Substitutions in a minibinder directed at a Chitiniphilus transcriptional regulator

The target is a transcriptional regulator from Chitiniphilus, or possibly one domain of it.

Target sequence: MRYEMLNHMPELFRALGNIQHGKGQPADAESHMHYCMLQANGLAQRSGGGFILTERGEHLISRREADQARH

Starting binder sequence: MTAEELAEEFERVFDRLSRIKPSSERAQRLMAAPGLTYLLAFDEALERGDLEAAEEKVREFRELVEFLEKAYNRR

The predicted pose of the binder on its target:
Amino acid sequence: MRYEMLNHMPELFRALGNIQHGKGQPADAESHMHYCMLQANGLAQRSGGGFILTERGEHLISRREADQARH
Amino acid sequence: MTAEELAEEFERVFDRLSRIKPSSERAQRLMAAPGLTYLLAFDEALERGDLEAAEEKVREFRELVEFLEKAYNRR
């Protein structure tokens, strides 16, 4: 997986999951910063004043969930 | 804008980020990650010749730095 940053910052993986589950409105400055970092990597994008996942973001979280289910 | 003009603007935004003085050591450490993240994304766009994507990354980075300035400059 090219997204090594997620392995070093579990907060970004949690941010992906939060956006996937409808928490795309950042609650504080730290969440806002994490969501912007996902946007910079093409995993999230702005929509309606919050964030939603891109197709790449959805694919990445689905692949990780499949890997975890096998382990 | 040209690749050189975009790179100069990116450097100016990066300099603005480096001058923000967060209220905690934890916030200071966290602010290093977005600068590196946007630098990598910007450089990647330039490497593939996608000036529209590179300009978009400069704009996104500028918006984030402006947000952080308001959050951490005692406003």
């Amino acid at each position: 997986m090219r997204y090594e940053m997620l392995n070093h910052m579990p907060e970004l993986f949690r941010a992906l999951g939060n956006i996937q589950h409808g928490k795309g409105q950042p609650a504080d400055a730290e969440s806002h910063m994490h969501y912007c970092m996902l946007q910079a990597n093409g995993l999230a994008q702005r929509s309606g004043g919050g964030f939603i996942l891109t197709e790449r973001g959805e694919h990445l979280i689905s692949r990780r969930e499949a890997d975890q289910a096998r382990h | 804008m040209t690749a050189e003009e975009l790179a100069e603007e990116f450097e100016r935004v990066f300099d603005r980020l480096s001058r923000i003085k967060p209220s905690s050591e934890r916030a200071q450490r966290l602010m290093a990650a977005p600068g590196l993240t946007y630098l990598l994304a910007f450089d990647e766009a330039l490497e593939r010749g996608d000036l529209e994507a590179a300009e978009e990354k400069v704009r996104e980075f500028r918006e984030l730095v402006e947000f952080l300035e308001k959050a951490y400059n005692r406003r």

Nothing here has been measured in the laboratory; all structures and effects on binding are computed predictions.

Trial 1 changes L to R at binder position 30, and the variant ranks about level with the starting design, which remains the reference (the best design so far). In helix 2, the leucine lies against target E30 and M33. Arginine adds a salt bridge to target E30 but gives up the methionine, so the gain and loss may cancel.

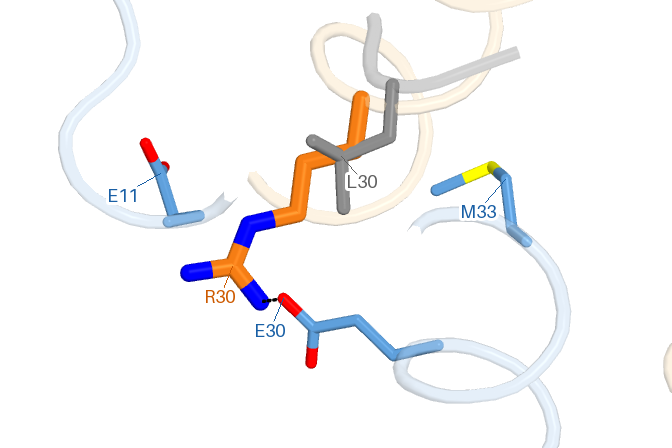
L to R at binder position 30, with the old side chain in gray, the new one in orange and target E11, E30 and M33 in blue. Only one of the repeated predictions is pictured each time, with dashes for its possible hydrogen bonds; only those that persist from model to model count as bonds in the text.

Trial 2 substitutes E to Q at position 63, and predicted affinity is lower. The glutamate, in helix 3, only grazes target R46, yet the variant cannot be placed reliably on the target. Since glutamine is similar in size but neutral, attraction to the arginine may matter even without close contact.

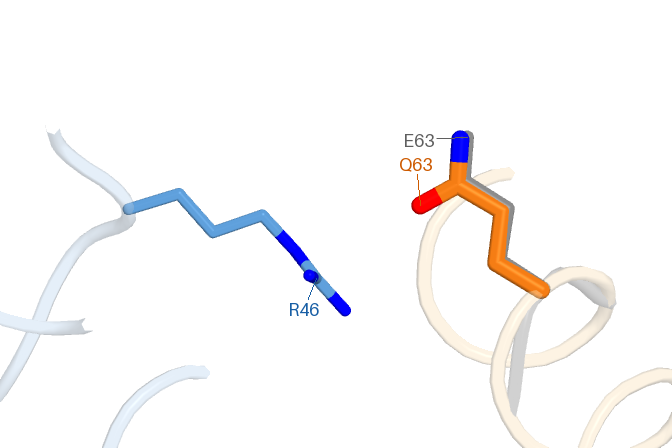
E to Q at binder position 63, overlaid on the reference pose, with target R46.

Trial 3 combines K to F at position 57, L to D at 64 and A to Y at 71. It scores below the reference and yields no dependable complex. Among these helix 3 residues, K57 hydrogen-bonds to the backbone of target Q39, L64 rests on target M33 and C36, and A71 brushes target A29. Losing the hydrogen bond or putting charge against a nonpolar patch could each be costly.

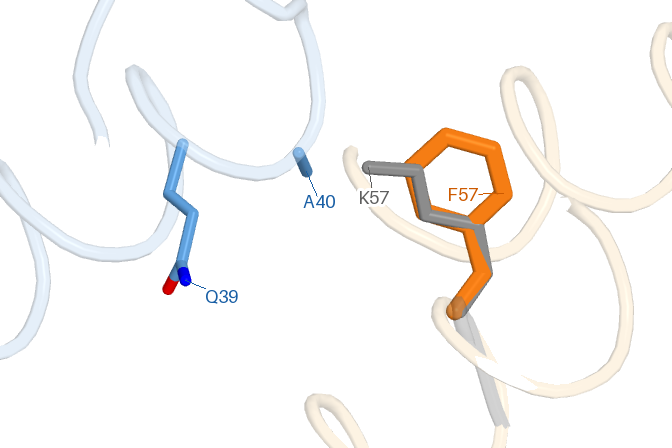
K to F at binder position 57, overlaid on the reference pose, with target Q39 and A40.

Trial 4 introduces A to L at position 33, Y to F at 38 and L to N at 40. The variant ranks higher and becomes the reference. Binder L33 meets target M9 and M37, as alanine does, but offers more nonpolar surface. F38 loses the tyrosine's hydrogen bond to the backbone of target C36 and lies against that residue and target A40. Binder position 40 has no persistent target contact in either form. Better hydrophobic packing by helix 2 is plausible, though no single substitution can be credited.

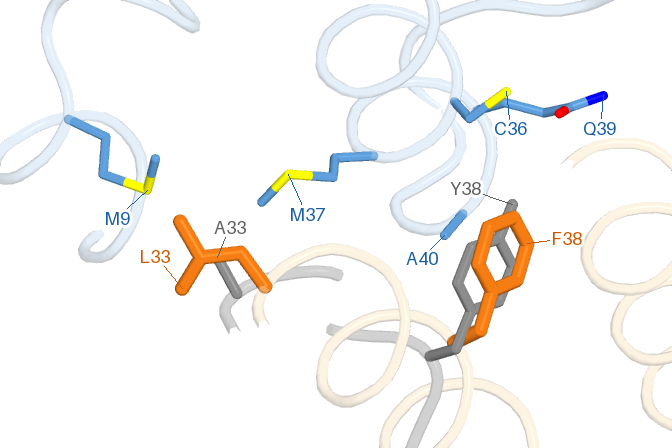
Y to F at binder position 38 and A to L at 33, with target M9, C36, M37, Q39 and A40.

In trial 5, F to Y at position 67 is favored by the calculation and is carried forward. Both rings, projecting from helix 3, sit against target A29 and H32. The hydroxyl may suit this partly polar surface, but the unchanged contacts do not explain the gain.

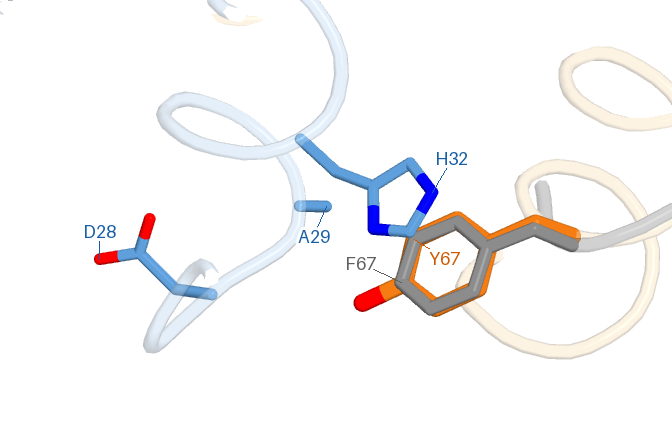
F to Y at binder position 67, with target D28, A29 and H32.

Trial 6 changes F to I at position 38, and predicted affinity is far lower. The phenylalanine covers target C36 and A40, whereas isoleucine leaves the binding mode uncertain. Tyrosine and phenylalanine both support an interface, suggesting that a shorter, branched side chain cannot replace the reach and flat face of a ring.

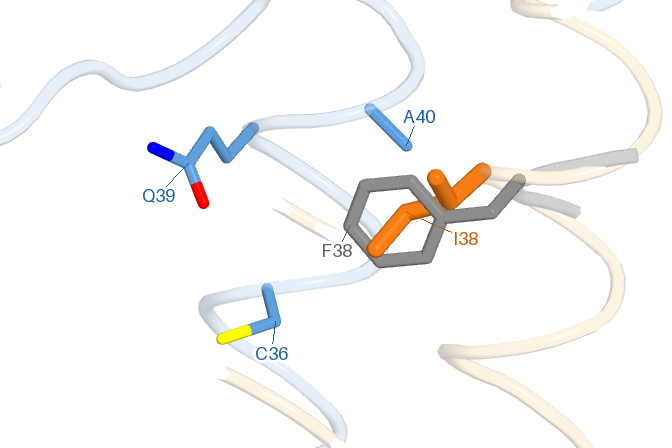
F to I at binder position 38, overlaid on the reference pose, with target C36, Q39 and A40.

Trial 7 makes three substitutions, L to K at position 30, L to I at 64 and A to G at 71, and ranks far lower. No reliable complex emerges. In the reference, both leucines touch target M33, and A71 lies at the edge of target A29. Isoleucine branches nearer the backbone and may fit poorly, while glycine may loosen helix 3; the effects cannot be separated.

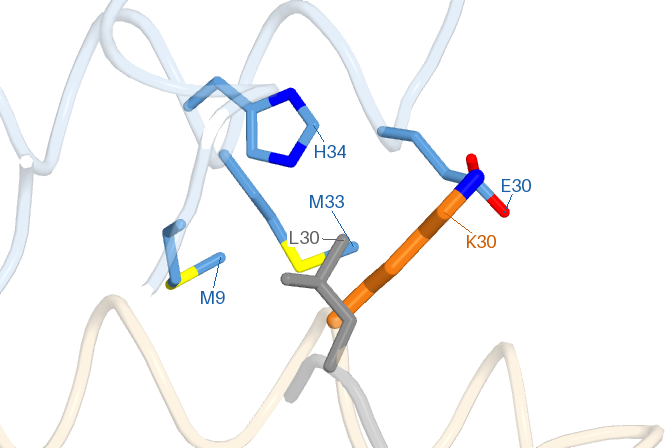
L to K at binder position 30, overlaid on the reference pose, with target M9, E30, M33 and H34.

Trial 8 combines P to S at position 34, E to S at 63 and L to D at 64. The calculation disfavors the set. Binder S34 only skims target M33 and M37, on which proline rests, and S63 loses the salt bridge that E63 now makes to target R46. D64 takes over that bridge and trades target M33 for H32. Elsewhere, binder R26 pairs with target E11 and binder T37 reaches target A40, while binder Y67 leaves target A29. The new contacts apparently do not repay the lost methionine packing.

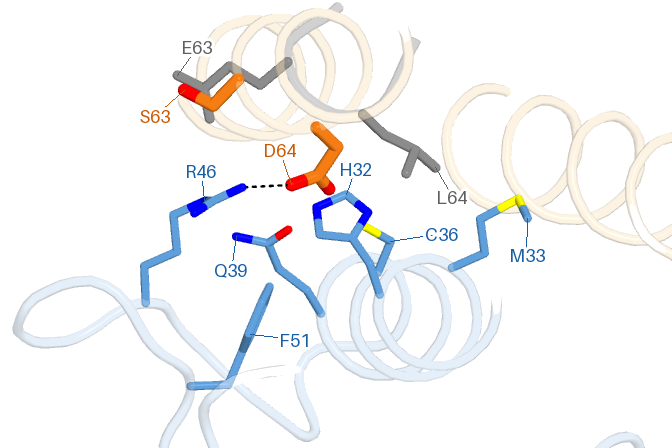
L to D at binder position 64 and E to S at 63, with target H32, M33, C36, Q39, R46 and F51.

Trial 9 introduces R to D at position 26, E to W at 60 and Y to F at 72, and scores far below the reference. The original residues contact target E30, Q39 and A29, respectively, but the variant's placement is unresolved. Aspartate could turn a salt bridge with target E30 into repulsion, and tryptophan could crowd target Q39.

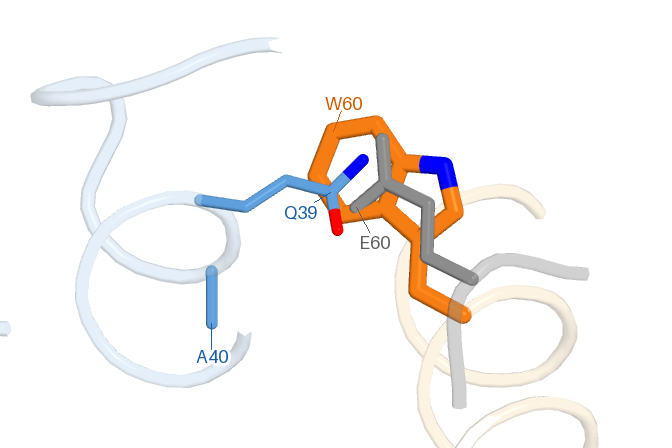
E to W at binder position 60, with target Q39 and A40.

Trial 10 changes T to Y at position 37, K to T at 57 and E to D at 63. Predicted affinity is much lower, and no trustworthy arrangement is found. Tyrosine may be too large where threonine meets target M5 and M37. The shorter side chains at 57 and 63 may also fail to reach their target partners, the Q39 backbone and R46.

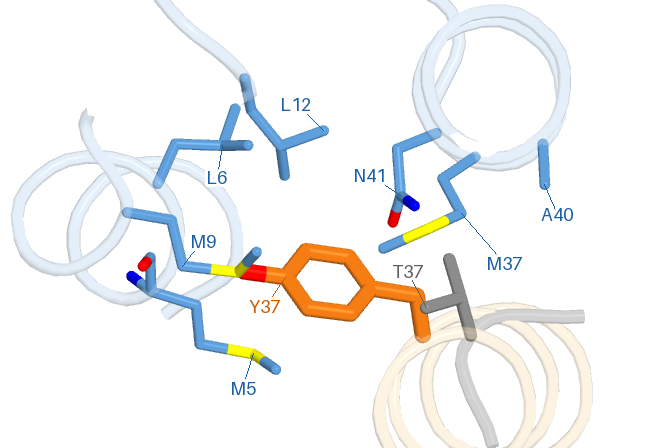
T to Y at binder position 37, with target M5, L6, M9, L12, M37, A40 and N41.

Trial 11 pairs P to A at position 34 with E to Q at 60. The variant scores far above the reference and replaces it. Binder A34 keeps the proline's contact with target M37 but not M33, and Q60 lies against target Q39 as glutamate does. These contacts do not account for so large a gain. Alanine may make helix 2 more regular, or a neutral amide may better suit target Q39, but neither substitution is tested alone.

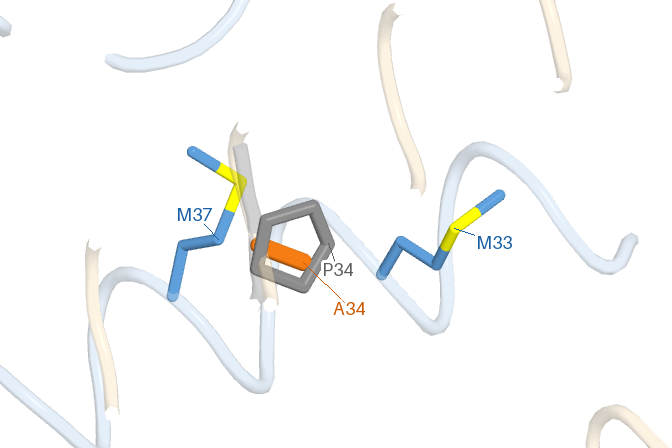
P to A at binder position 34, with target M33 and M37.

Trial 12, L to F at position 33 with Q to R at 60, ranks lower. The two positions keep their respective target partners, M9 and Q39, and binder R26 gains a salt bridge to target E11. The contacts offer no clear cause, although added bulk or positive charge may be unwelcome.

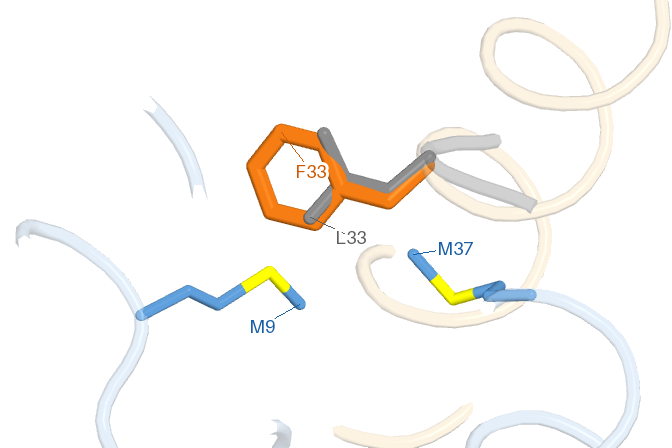
L to F at binder position 33, with target M9 and M37.

Trial 13 combines L to A at position 33 and T to S at 37. Predicted affinity is essentially unchanged, and the reference stays. Position 33 shifts from target M9 to M37, while serine replaces the threonine's packing against target M5 and M37 with glancing contacts. Binder R26 again pairs with target E11, which may compensate. Small side chains appear tolerable at these two positions.

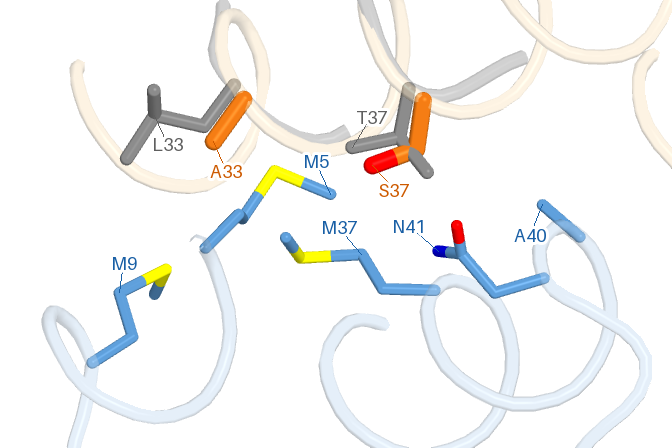
T to S at binder position 37 and L to A at 33, with target M5, M9, M37, A40 and N41.

In trial 14, L to T at position 30 with R to G at 74 scores on a par with the reference and is not retained. Leucine spans target E30, M33 and H34, whereas threonine keeps only M33. Binder position 74 lies in a loop and has no lasting target contact with either residue.

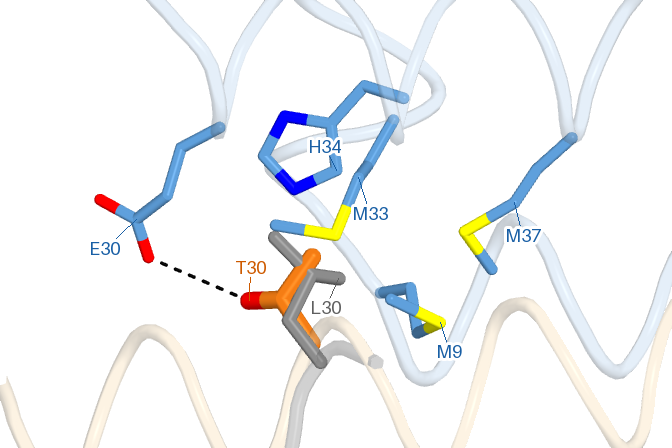
L to T at binder position 30, with target M9, E30, M33, H34 and M37.

Trial 15 introduces L to F at position 30, F to Y at 38 and L to I at 64. It is strongly disfavored by the calculation and has no well-defined binding mode. The replaced residues cover a largely nonpolar stretch that includes target M33, C36 and A40. Isoleucine at 64 is shared with trial 7, which makes it a suspect without isolating its effect.

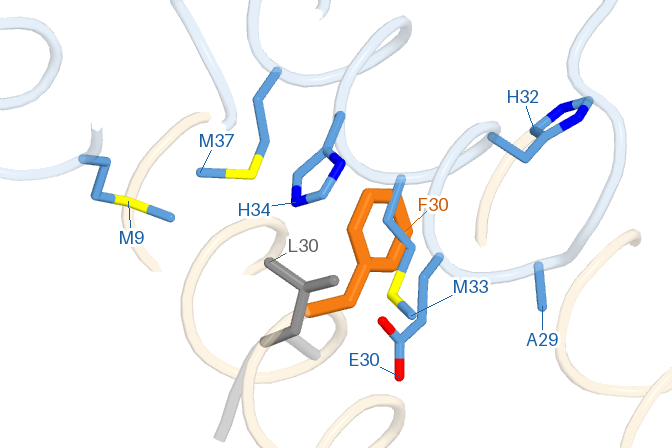
L to F at binder position 30, overlaid on the reference pose, with target M9, A29, E30, H32, M33, H34 and M37.

Trial 16 changes R to K at position 26, with no appreciable shift in rank, so the reference stands. The arginine, in helix 2, forms a salt bridge with target E30, which lysine scarcely reaches. That bridge seems dispensable, at least while the positive charge remains.

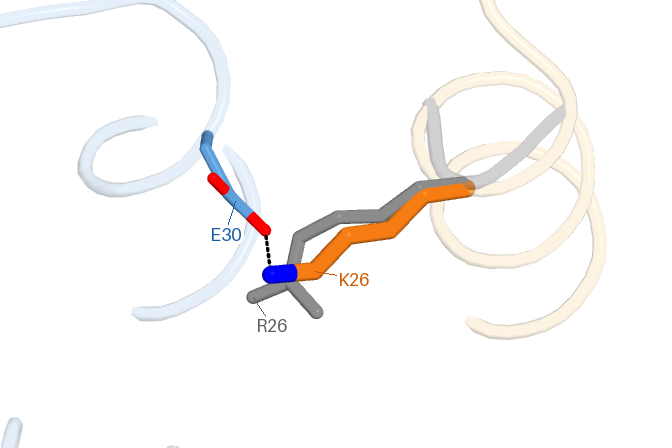
R to K at binder position 26, with target E30.

Trial 17 pairs Q to S at position 60 with L to I at 68, and predicted affinity is far lower. Serine hydrogen-bonds to target Q39 instead of lying against it, and isoleucine keeps the leucine's contact with target M33. The size of the loss is not evident from these contacts. Both new residues are less inclined to form helices, so helix 3 may be less stable or fit less closely.

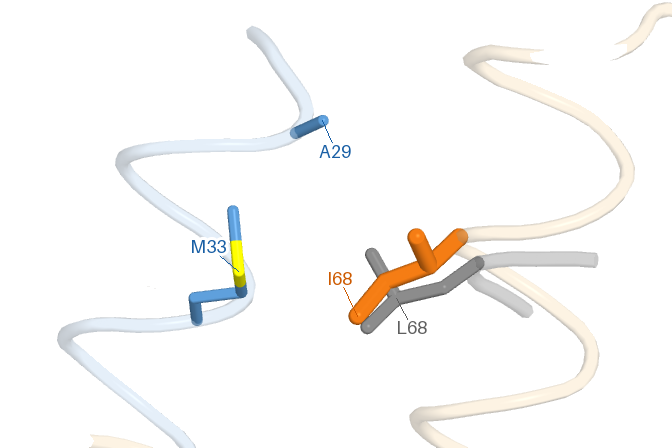
L to I at binder position 68, with target A29 and M33.

Trial 18 tests L to T at position 30 alone. It ranks alongside the reference, which is kept. Threonine again holds target M33 and releases E30 and H34, while binder A27 gains contact with target E30. Together with trials 1 and 14, this suggests that the leucine's broader coverage is not essential.

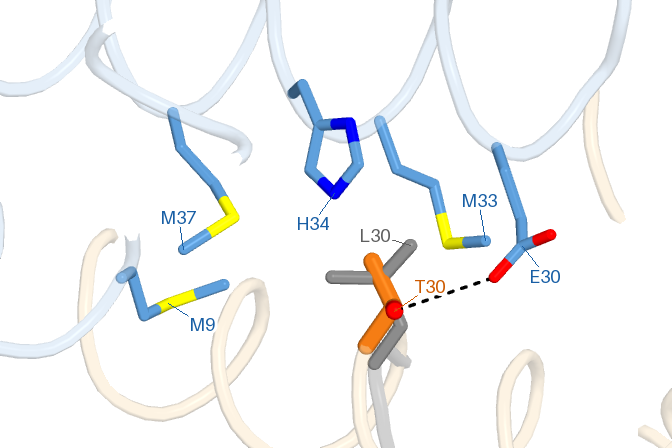
L to T at binder position 30, shown among target M9, E30, M33, H34 and M37.

The best design overall is that of trial 11, which ranks far higher than the start and has a confidently predicted interface. It carries A to L at position 33, P to A at 34, Y to F at 38, L to N at 40, E to Q at 60 and F to Y at 67.

Final binder sequence: MTAEELAEEFERVFDRLSRIKPSSERAQRLMALAGLTFLNAFDEALERGDLEAAEEKVRQFRELVEYLEKAYNRR

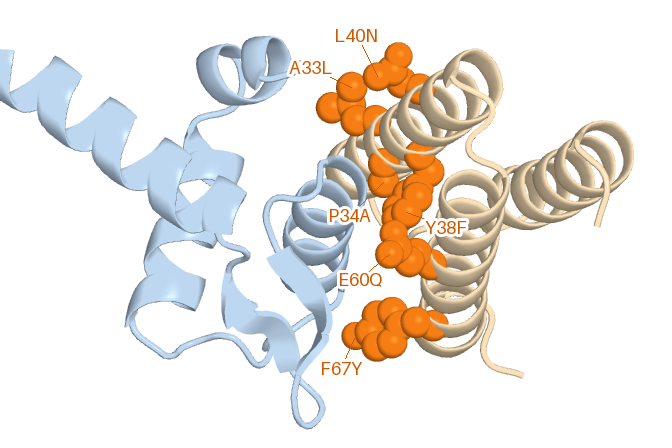
The final complex, with the target in pale blue, the binder in pale orange and side chains that differ from the start as orange spheres.

For this target, the predictions favor two helices presenting a nonpolar face to a methionine-rich surface. The clearest preferences are aromatic: a ring at binder position 38, phenylalanine in the best design, over target C36 and A40, and tyrosine at 67 against target A29 and H32. Binder M31, L64 and L68 gather around target M33, while binder L33, A34 and T37 cover target M5, M9 and M37. Alanine at 34 and glutamine at 60, the latter beside target Q39, are strongly favored as a pair.

Around this core, the favored design matches charges, with binder E63 facing target R46, binder R26 facing target E30 and binder E44 facing target R2. Binder K57 adds a hydrogen bond to the backbone of target A40. Of these charges, only that at 63 is supported by a substitution that removes it alone. Position 26 tolerates lysine, position 30 arginine or threonine, and positions 33 and 37 smaller residues.

The predictions argue directly against isoleucine at 38 and glutamine at 63. With less certainty, because the substitutions come in combinations, they also disfavor aspartate at 64, isoleucine in place of leucine at 64 or 68, an acidic residue at 26, replacement of K57 or Q60, and large aromatic side chains at 30, 33 or 37.